# A helical minibinder on the surface of a TIGR00725 family protein

The surface this binder covers on its target, a TIGR00725 family protein, runs from the end of a helix across neighboring loops and short strands. The binder is a 75-residue chain with three helices, of which the first two face the target. Every structure and binding effect described here comes from computation, and none from laboratory measurement.

Target sequence: MGLKNKRRIAIFGAGICDDEIYQLAYEVGRLLAPKAIVYTGGLGGVMEAASKGALEAGGLTVGILPGNRAQDANPYVLVPIITSMGEARNMILVKTAEVAIAISGSYGTLSEIALALKAWKPVIGLKTWPNIEGVTYVDTPEEAVAQAFEALKVTKEQI

Starting binder sequence: NDSAERRLDYIEISINVLEKFLDDGDEDFLEELDDAVDNLERRLDKIKDKIDKKTVDRLKRRLKKLKERIRKMMS

At the outset, the binder's Tyr10, Ile13, Val17 and Phe21 lay helix 1 across the target's Leu55, Glu56, Gly58, Leu60, Pro75 and Leu78. Each mutant is made from, and compared with, the best design so far, called the current lead. All swaps are in the binder.

## Around the target's Leu60 and Val79

The first mutant combines K20I and E32P. Binder Lys20 sits close to the like charge of target Lys6, while Glu32 in helix 2 rests against target Val79. Computed binding goes down sharply, and no reliable pose emerges. Proline lacks the backbone NH needed for helical hydrogen bonding, so it may distort helix 2 and outweigh any relief of charge repulsion, although neither swap is tested alone.

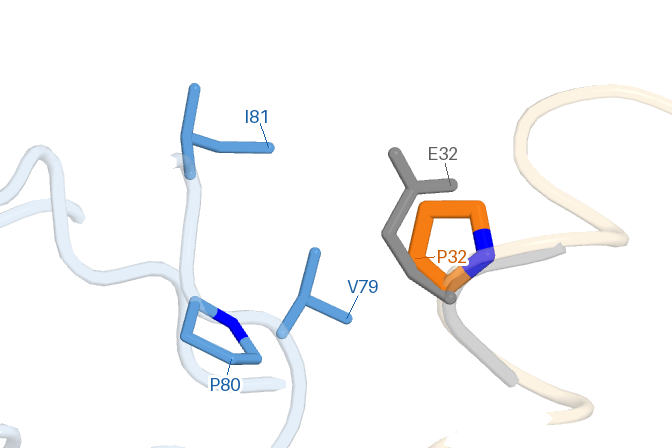
E32P, overlaid on the earlier pose near target Val79, Pro80 and Ile81, with the old side chain gray, the new one orange and target residues blue. In every panel, a dashed line is a polar contact in that particular model; the text goes by what most predictions agree on, which may be fewer bonds.

The next pair, D26N and F29M, lies in the loop between those helices. Asp26 grazes target Leu3 and Lys4, and Phe29 packs against target Leu60, Val62 and Val79. This mutant ranks higher and becomes the current lead. Asn26 remains peripheral, and Met29 keeps only the Leu60 contact. Elsewhere, binder Tyr10 trades Leu55 for packing and a hydrogen bond with target Glu56, and binder Arg43 gains a hydrogen bond to the target's Pro75 backbone. A more flexible loop side chain may let the helices settle differently, but the credit belongs to the pair.

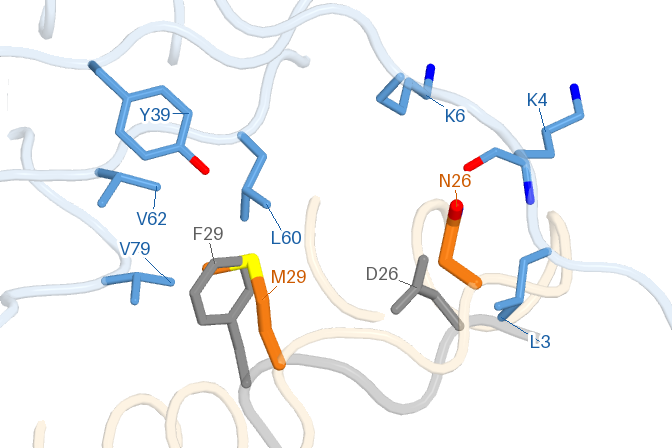
F29M and D26N, shown with target Leu3, Lys4, Leu60, Val62 and Val79.

N39L changes a helix 2 asparagine that has no steady contact with the target. The swap is predicted to stabilize the complex greatly and is carried forward. Leu39 packs against target Ala70 and Pro80, binder Ala36 meets Val79, and binder Arg43 adds hydrogen bonds to the target backbone at Asn74 and Val77. Leucine probably suits these nonpolar neighbors better than an amide that prefers water, and seating it seems to bring more of helix 2 into contact.

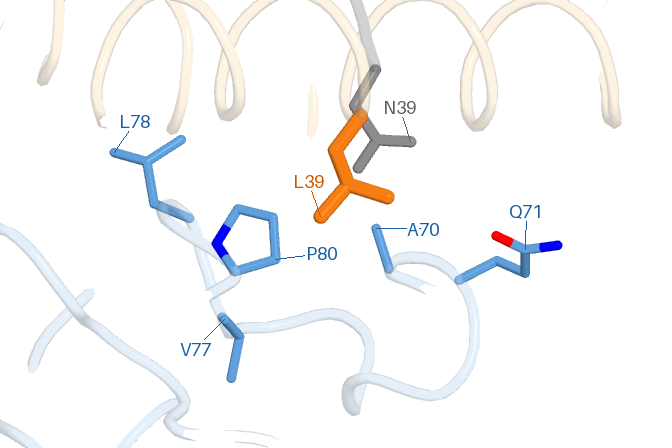
N39L among target Ala70, Gln71, Val77, Leu78 and Pro80.

## The helix faces over Leu55 and Leu78

In helix 1, S14Y and L18I replace a serine that lightly touches target Leu55 and Leu78 and a leucine that packs on Leu78. The mutant ranks far worse. Tyr14 packs against both target leucines and hydrogen-bonds to the Pro75 backbone, and Ile18 still meets Leu78. However, binder Ala36 loses Leu78 and Val79, and Tyr10 loses its packing on Glu56. The large ring may wedge the partners apart, or the branched isoleucine may disturb the helix; either way, attractive local contacts do not guarantee a better whole.

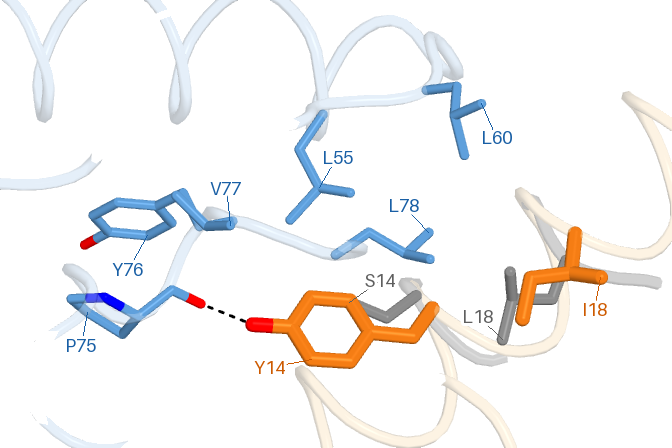
S14Y and L18I beside target Leu55, Leu60, Pro75 and Leu78.

Y10R, L33Q and A36I span both helices. Tyr10 packs on target Glu56 and Tyr76 and hydrogen-bonds to Glu56, Leu33 skims Leu60 and Val79, and Ala36 lies against Leu78 and Val79. Together the swaps are predicted to impair binding severely, leaving the binder without a dependable placement. Loss of the aromatic ring, a polar group near hydrophobic residues and crowding at position 36 are all plausible causes.

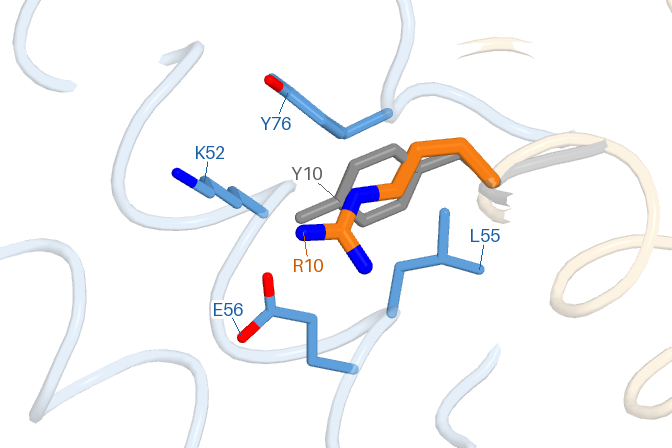
Y10R, superimposed on the earlier pose, with target Lys52, Leu55, Glu56 and Tyr76.

## The margins and the loop around Pro75

R42W alters a helix 2 arginine that only brushes target Ala70 and Gln71. Computed binding is essentially unchanged, and the current lead stays. Trp42 does pack against Gln71, but covering a polar residue at the margin apparently offers little.

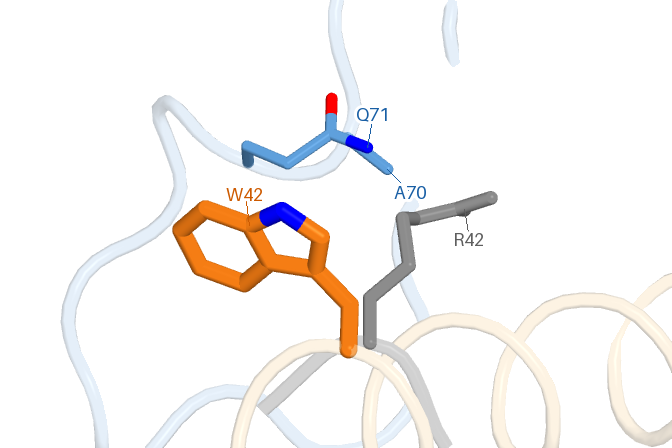
R42W next to target Ala70 and Gln71.

The following mutant carries D2L, S14G and K20R. In the current lead, Asp2 and Lys20 make no lasting target contact, and Ser14 just reaches target Leu55 and Leu78. Computed binding goes up, and all three swaps pass into the current lead. Leu2 packs on target Pro75 and Tyr76, while Gly14 and Arg20 touch the target only lightly, the latter at Gly58. Binder Tyr10 regains Leu55, though binder Leu18, Ala36 and Leu40 stop packing on Leu78. The new hydrophobic contact at the binder's N-terminus is a likely contributor, and glycine may let helix 1 lie closer, but their shares cannot be separated.

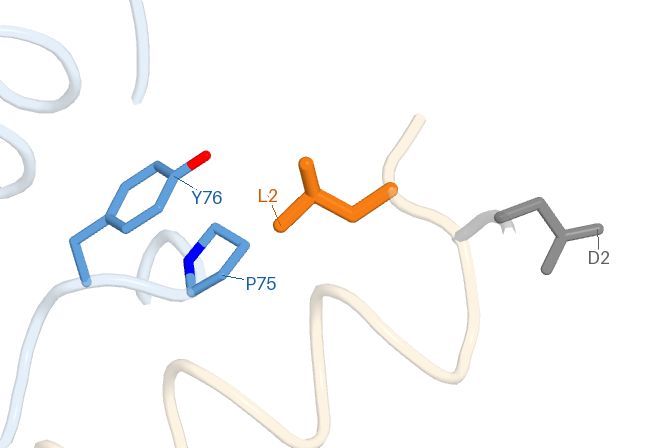
D2L beside target Pro75 and Tyr76, with the old binder laid onto the new pose.

R69Q and K72R fall in helix 3, where neither original residue has a steady target contact. The mutant ranks about the same and is not kept. The new side chains also stay clear of the target, which likely explains the indifference.

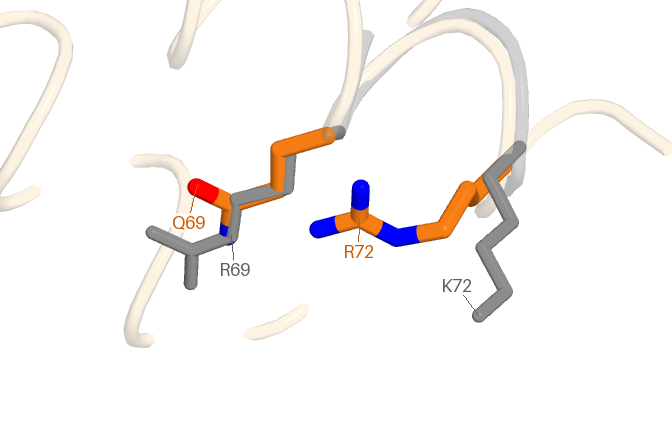
R69Q and K72R, with no target residue near enough to be drawn.

R43K exchanges one positive side chain for another. Arg43 packs on target Pro75 and hydrogen-bonds to the backbone of Asn74, Pro75 and Val77. This single swap is predicted to destabilize the complex strongly. Lys43 merely grazes Pro75 and Val77 and makes none of those bonds. Binder Leu39 also loses Ala70, Asp35 loses Pro80 and Tyr10 loses Leu55, although Leu18 and Leu40 return to Leu78. Charge alone is evidently not enough: arginine's flat guanidinium group can reach several backbone carbonyls at once, an arrangement that lysine's amino group probably cannot reproduce.

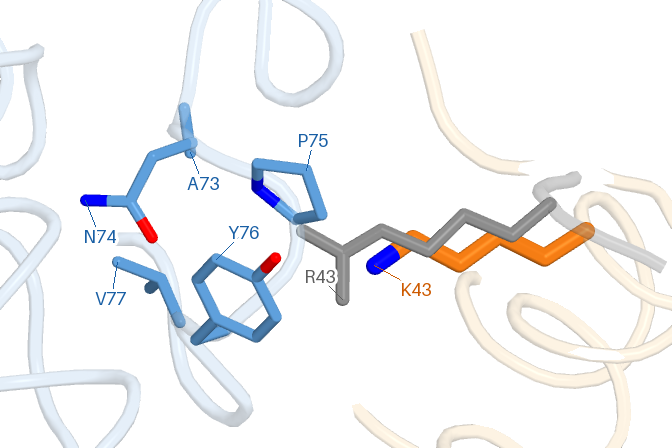
R43K against the target loop from Ala73 to Val77.

R20K and R42K make the same exchange at Arg20, which lightly touches target Gly58, and Arg42, which now packs on target Gln71. The pair ranks lower. Lys20 has no steady contact, while Lys42 still meets Gln71. Such small contact changes do not clearly explain the decline.

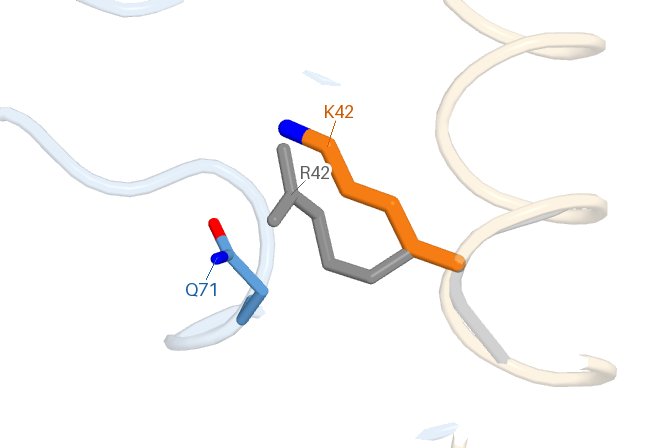
R42K alongside target Gln71.

## Across both helices and their connecting loop

E32K and L39Q change a glutamate resting on target Val79 and the leucine packed against target Ala70 and Pro80. Computed binding goes down steeply, with no trustworthy pose. A polar amide at position 39 probably forfeits what leucine gained over asparagine, though the charge reversal at position 32 may also contribute.

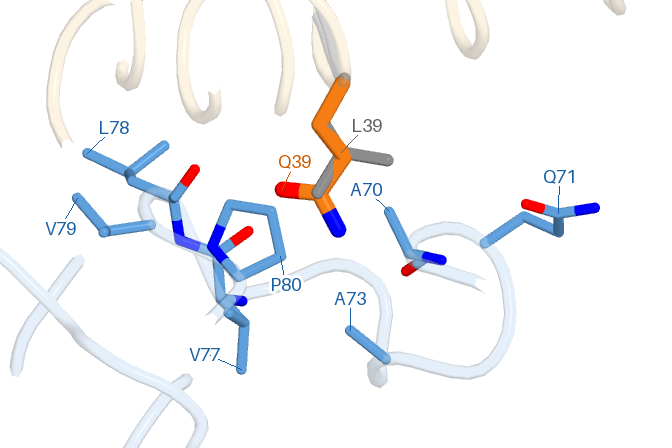
L39Q, placed on the earlier pose among target Ala70, Gln71, Val77 and Pro80.

Helix 1 next receives R6S, Y10W and L18W. Arg6 skims target Glu56, Tyr10 packs on Leu55, Glu56 and Tyr76 and hydrogen-bonds to Glu56, and Leu18 brushes Leu60 and Leu78. The mutant ranks much lower. The binder adopts a different pose: Ser6 has no steady partner, Trp10 packs on target Val79 and Pro80 and hydrogen-bonds to the Leu78 backbone, and Trp18 reaches Ile81, Thr83 and Ile92. The bulky indole rings may simply not fit the original arrangement.

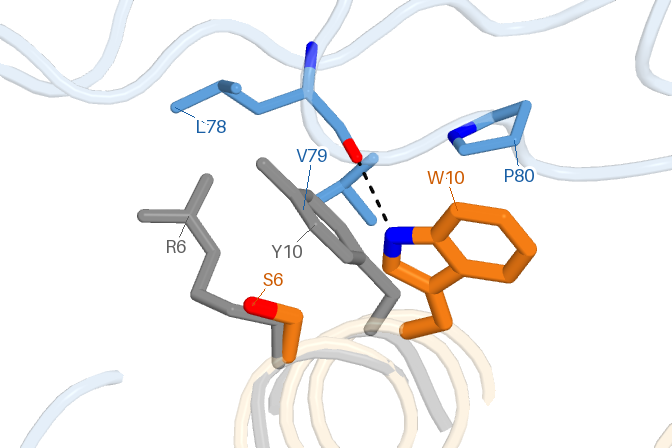
Y10W and R6S with target Leu78, Val79 and Pro80, the old binder being overlaid on the new pose.

R42W now returns in a current lead whose Arg42 already packs on target Gln71. Once more the ranking hardly moves, and the swap is left behind. Trp42 meets the same glutamine, suggesting that the two long side chains serve about equally well.

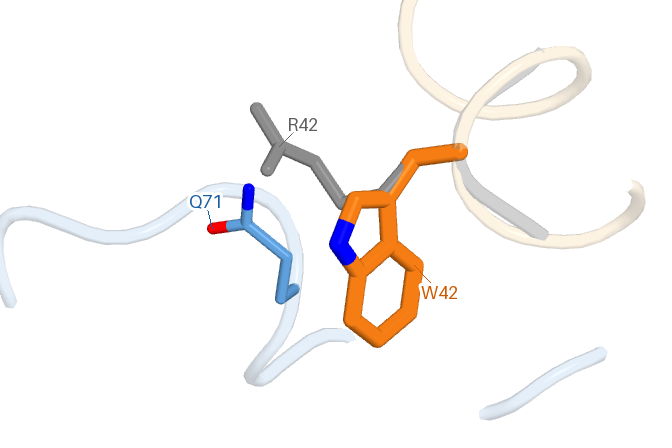
R42W beside target Gln71.

N26V, D28E and L33F cluster in and just beyond the connecting loop. Asn26 grazes target Leu3, Lys4 and Asn5, Asp28 has no steady contact, and Leu33 lightly touches target Leu60 and Val79. The mutant ranks level with the current lead, which is retained. Val26, Glu28 and binder Met29 all pack on Leu3, and Phe33 packs on Leu60 and Val79. Binder Leu18 regains Leu78, and Arg20 hydrogen-bonds to the Gly58 backbone. Why these additions bring no net gain is unclear from the contacts.

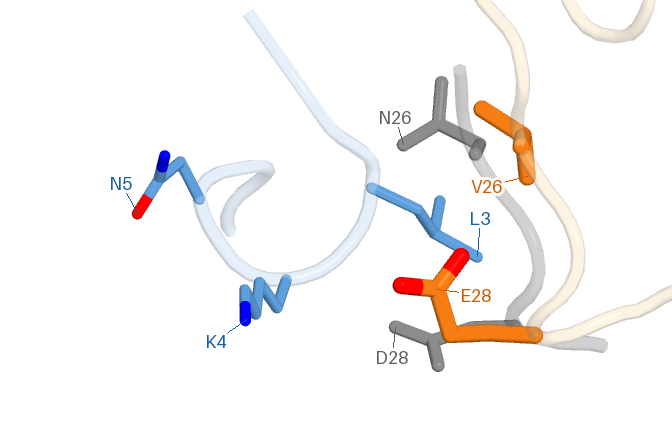
N26V and D28E near target Leu3, Lys4 and Asn5.

L39Y and R42D replace the leucine on target Ala70 and Pro80 and the arginine on target Gln71. Together they are predicted to impair binding. Tyr39 keeps both partners and adds a hydrogen bond to the Ala70 backbone, but Asp42 makes no steady contact. Binder Leu18 and Leu40 pick up Leu78, while Asp35 loses Pro80 and Arg43 loses its bond to Asn74 and its packing on Pro75. The larger ring may shift helix 2, or the new negative charge may distract the neighboring arginine.

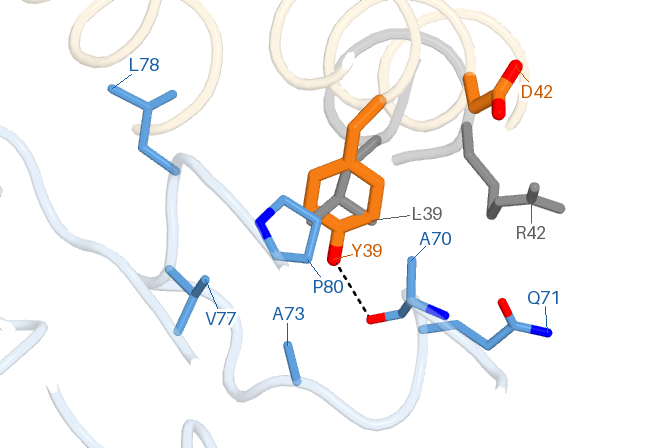
L39Y and R42D with target Ala70, Gln71, Val77 and Pro80.

In the mutant bearing G14Q, D24N and A36M, the residues replaced are a glycine barely reaching target Leu55 and Leu78, an aspartate brushing Leu3 and an alanine packed on Val79. It ranks far worse, and its placement on the target is uncertain. Crowding is a reasonable inference, since earlier mutants that enlarged position 14 or 36 also fared badly, though always alongside other swaps.

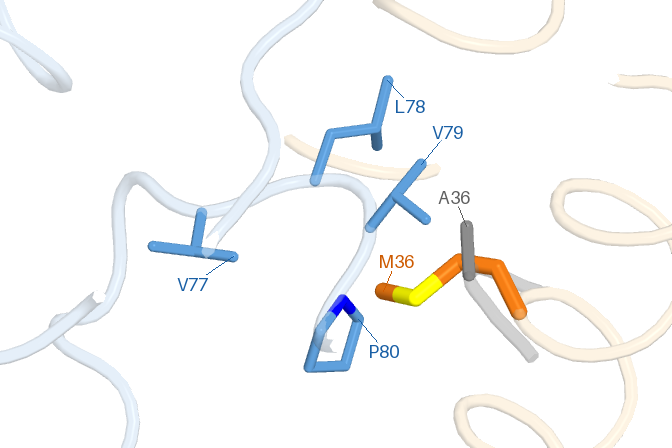
A36M, laid onto the earlier pose next to target Val77, Leu78, Val79 and Pro80.

## The whole interface

The best design overall carries D2L, S14G, K20R, D26N, F29M and N39L. It ranks far higher than the starting binder, and its interface is predicted with confidence.

Final binder sequence: NLSAERRLDYIEIGINVLERFLDDGNEDMLEELDDAVDLLERRLDKIKDKIDKKTVDRLKRRLKKLKERIRKMMS

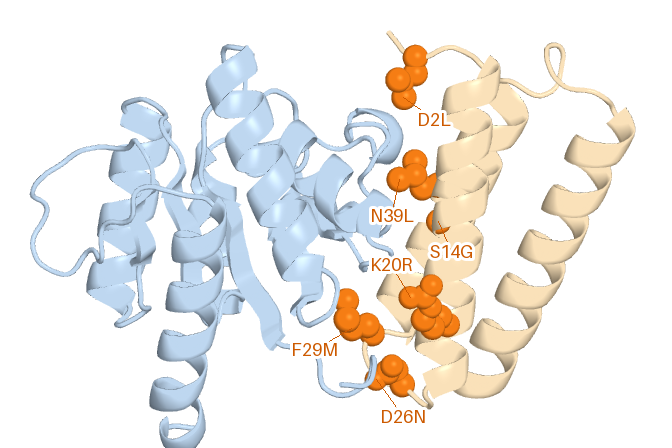
The final complex, with the target pale blue, the binder pale orange and the side chains that differ from the start as orange spheres.

The predictions favor two features of helix 2 most clearly, each supported by a single swap: leucine at binder position 39, against target Ala70 and Pro80, and arginine at position 43, bonding to the target backbone at Asn74, Pro75 and Val77. Less directly, they favor Tyr10 over target Leu55, Glu56 and Tyr76, and Leu2 on Pro75 and Tyr76. The binder's nonpolar Ile13, Val17, Phe21 and Met29 cover the stretch from target Leu55 to Leu60, while Glu32, Asp35 and Ala36 rest on Val79 and Pro80. Position 42 accepts arginine or tryptophan, and the swaps tried in helix 3 make little difference.

The predictions argue against lysine at position 43 and a polar amide at position 39. From combined swaps only, they also discourage proline in helix 2, large side chains at positions 14 and 36, and tryptophans at positions 10 and 18. What they favor on this target is snug nonpolar packing that leaves Arg43 within reach of the loop backbone.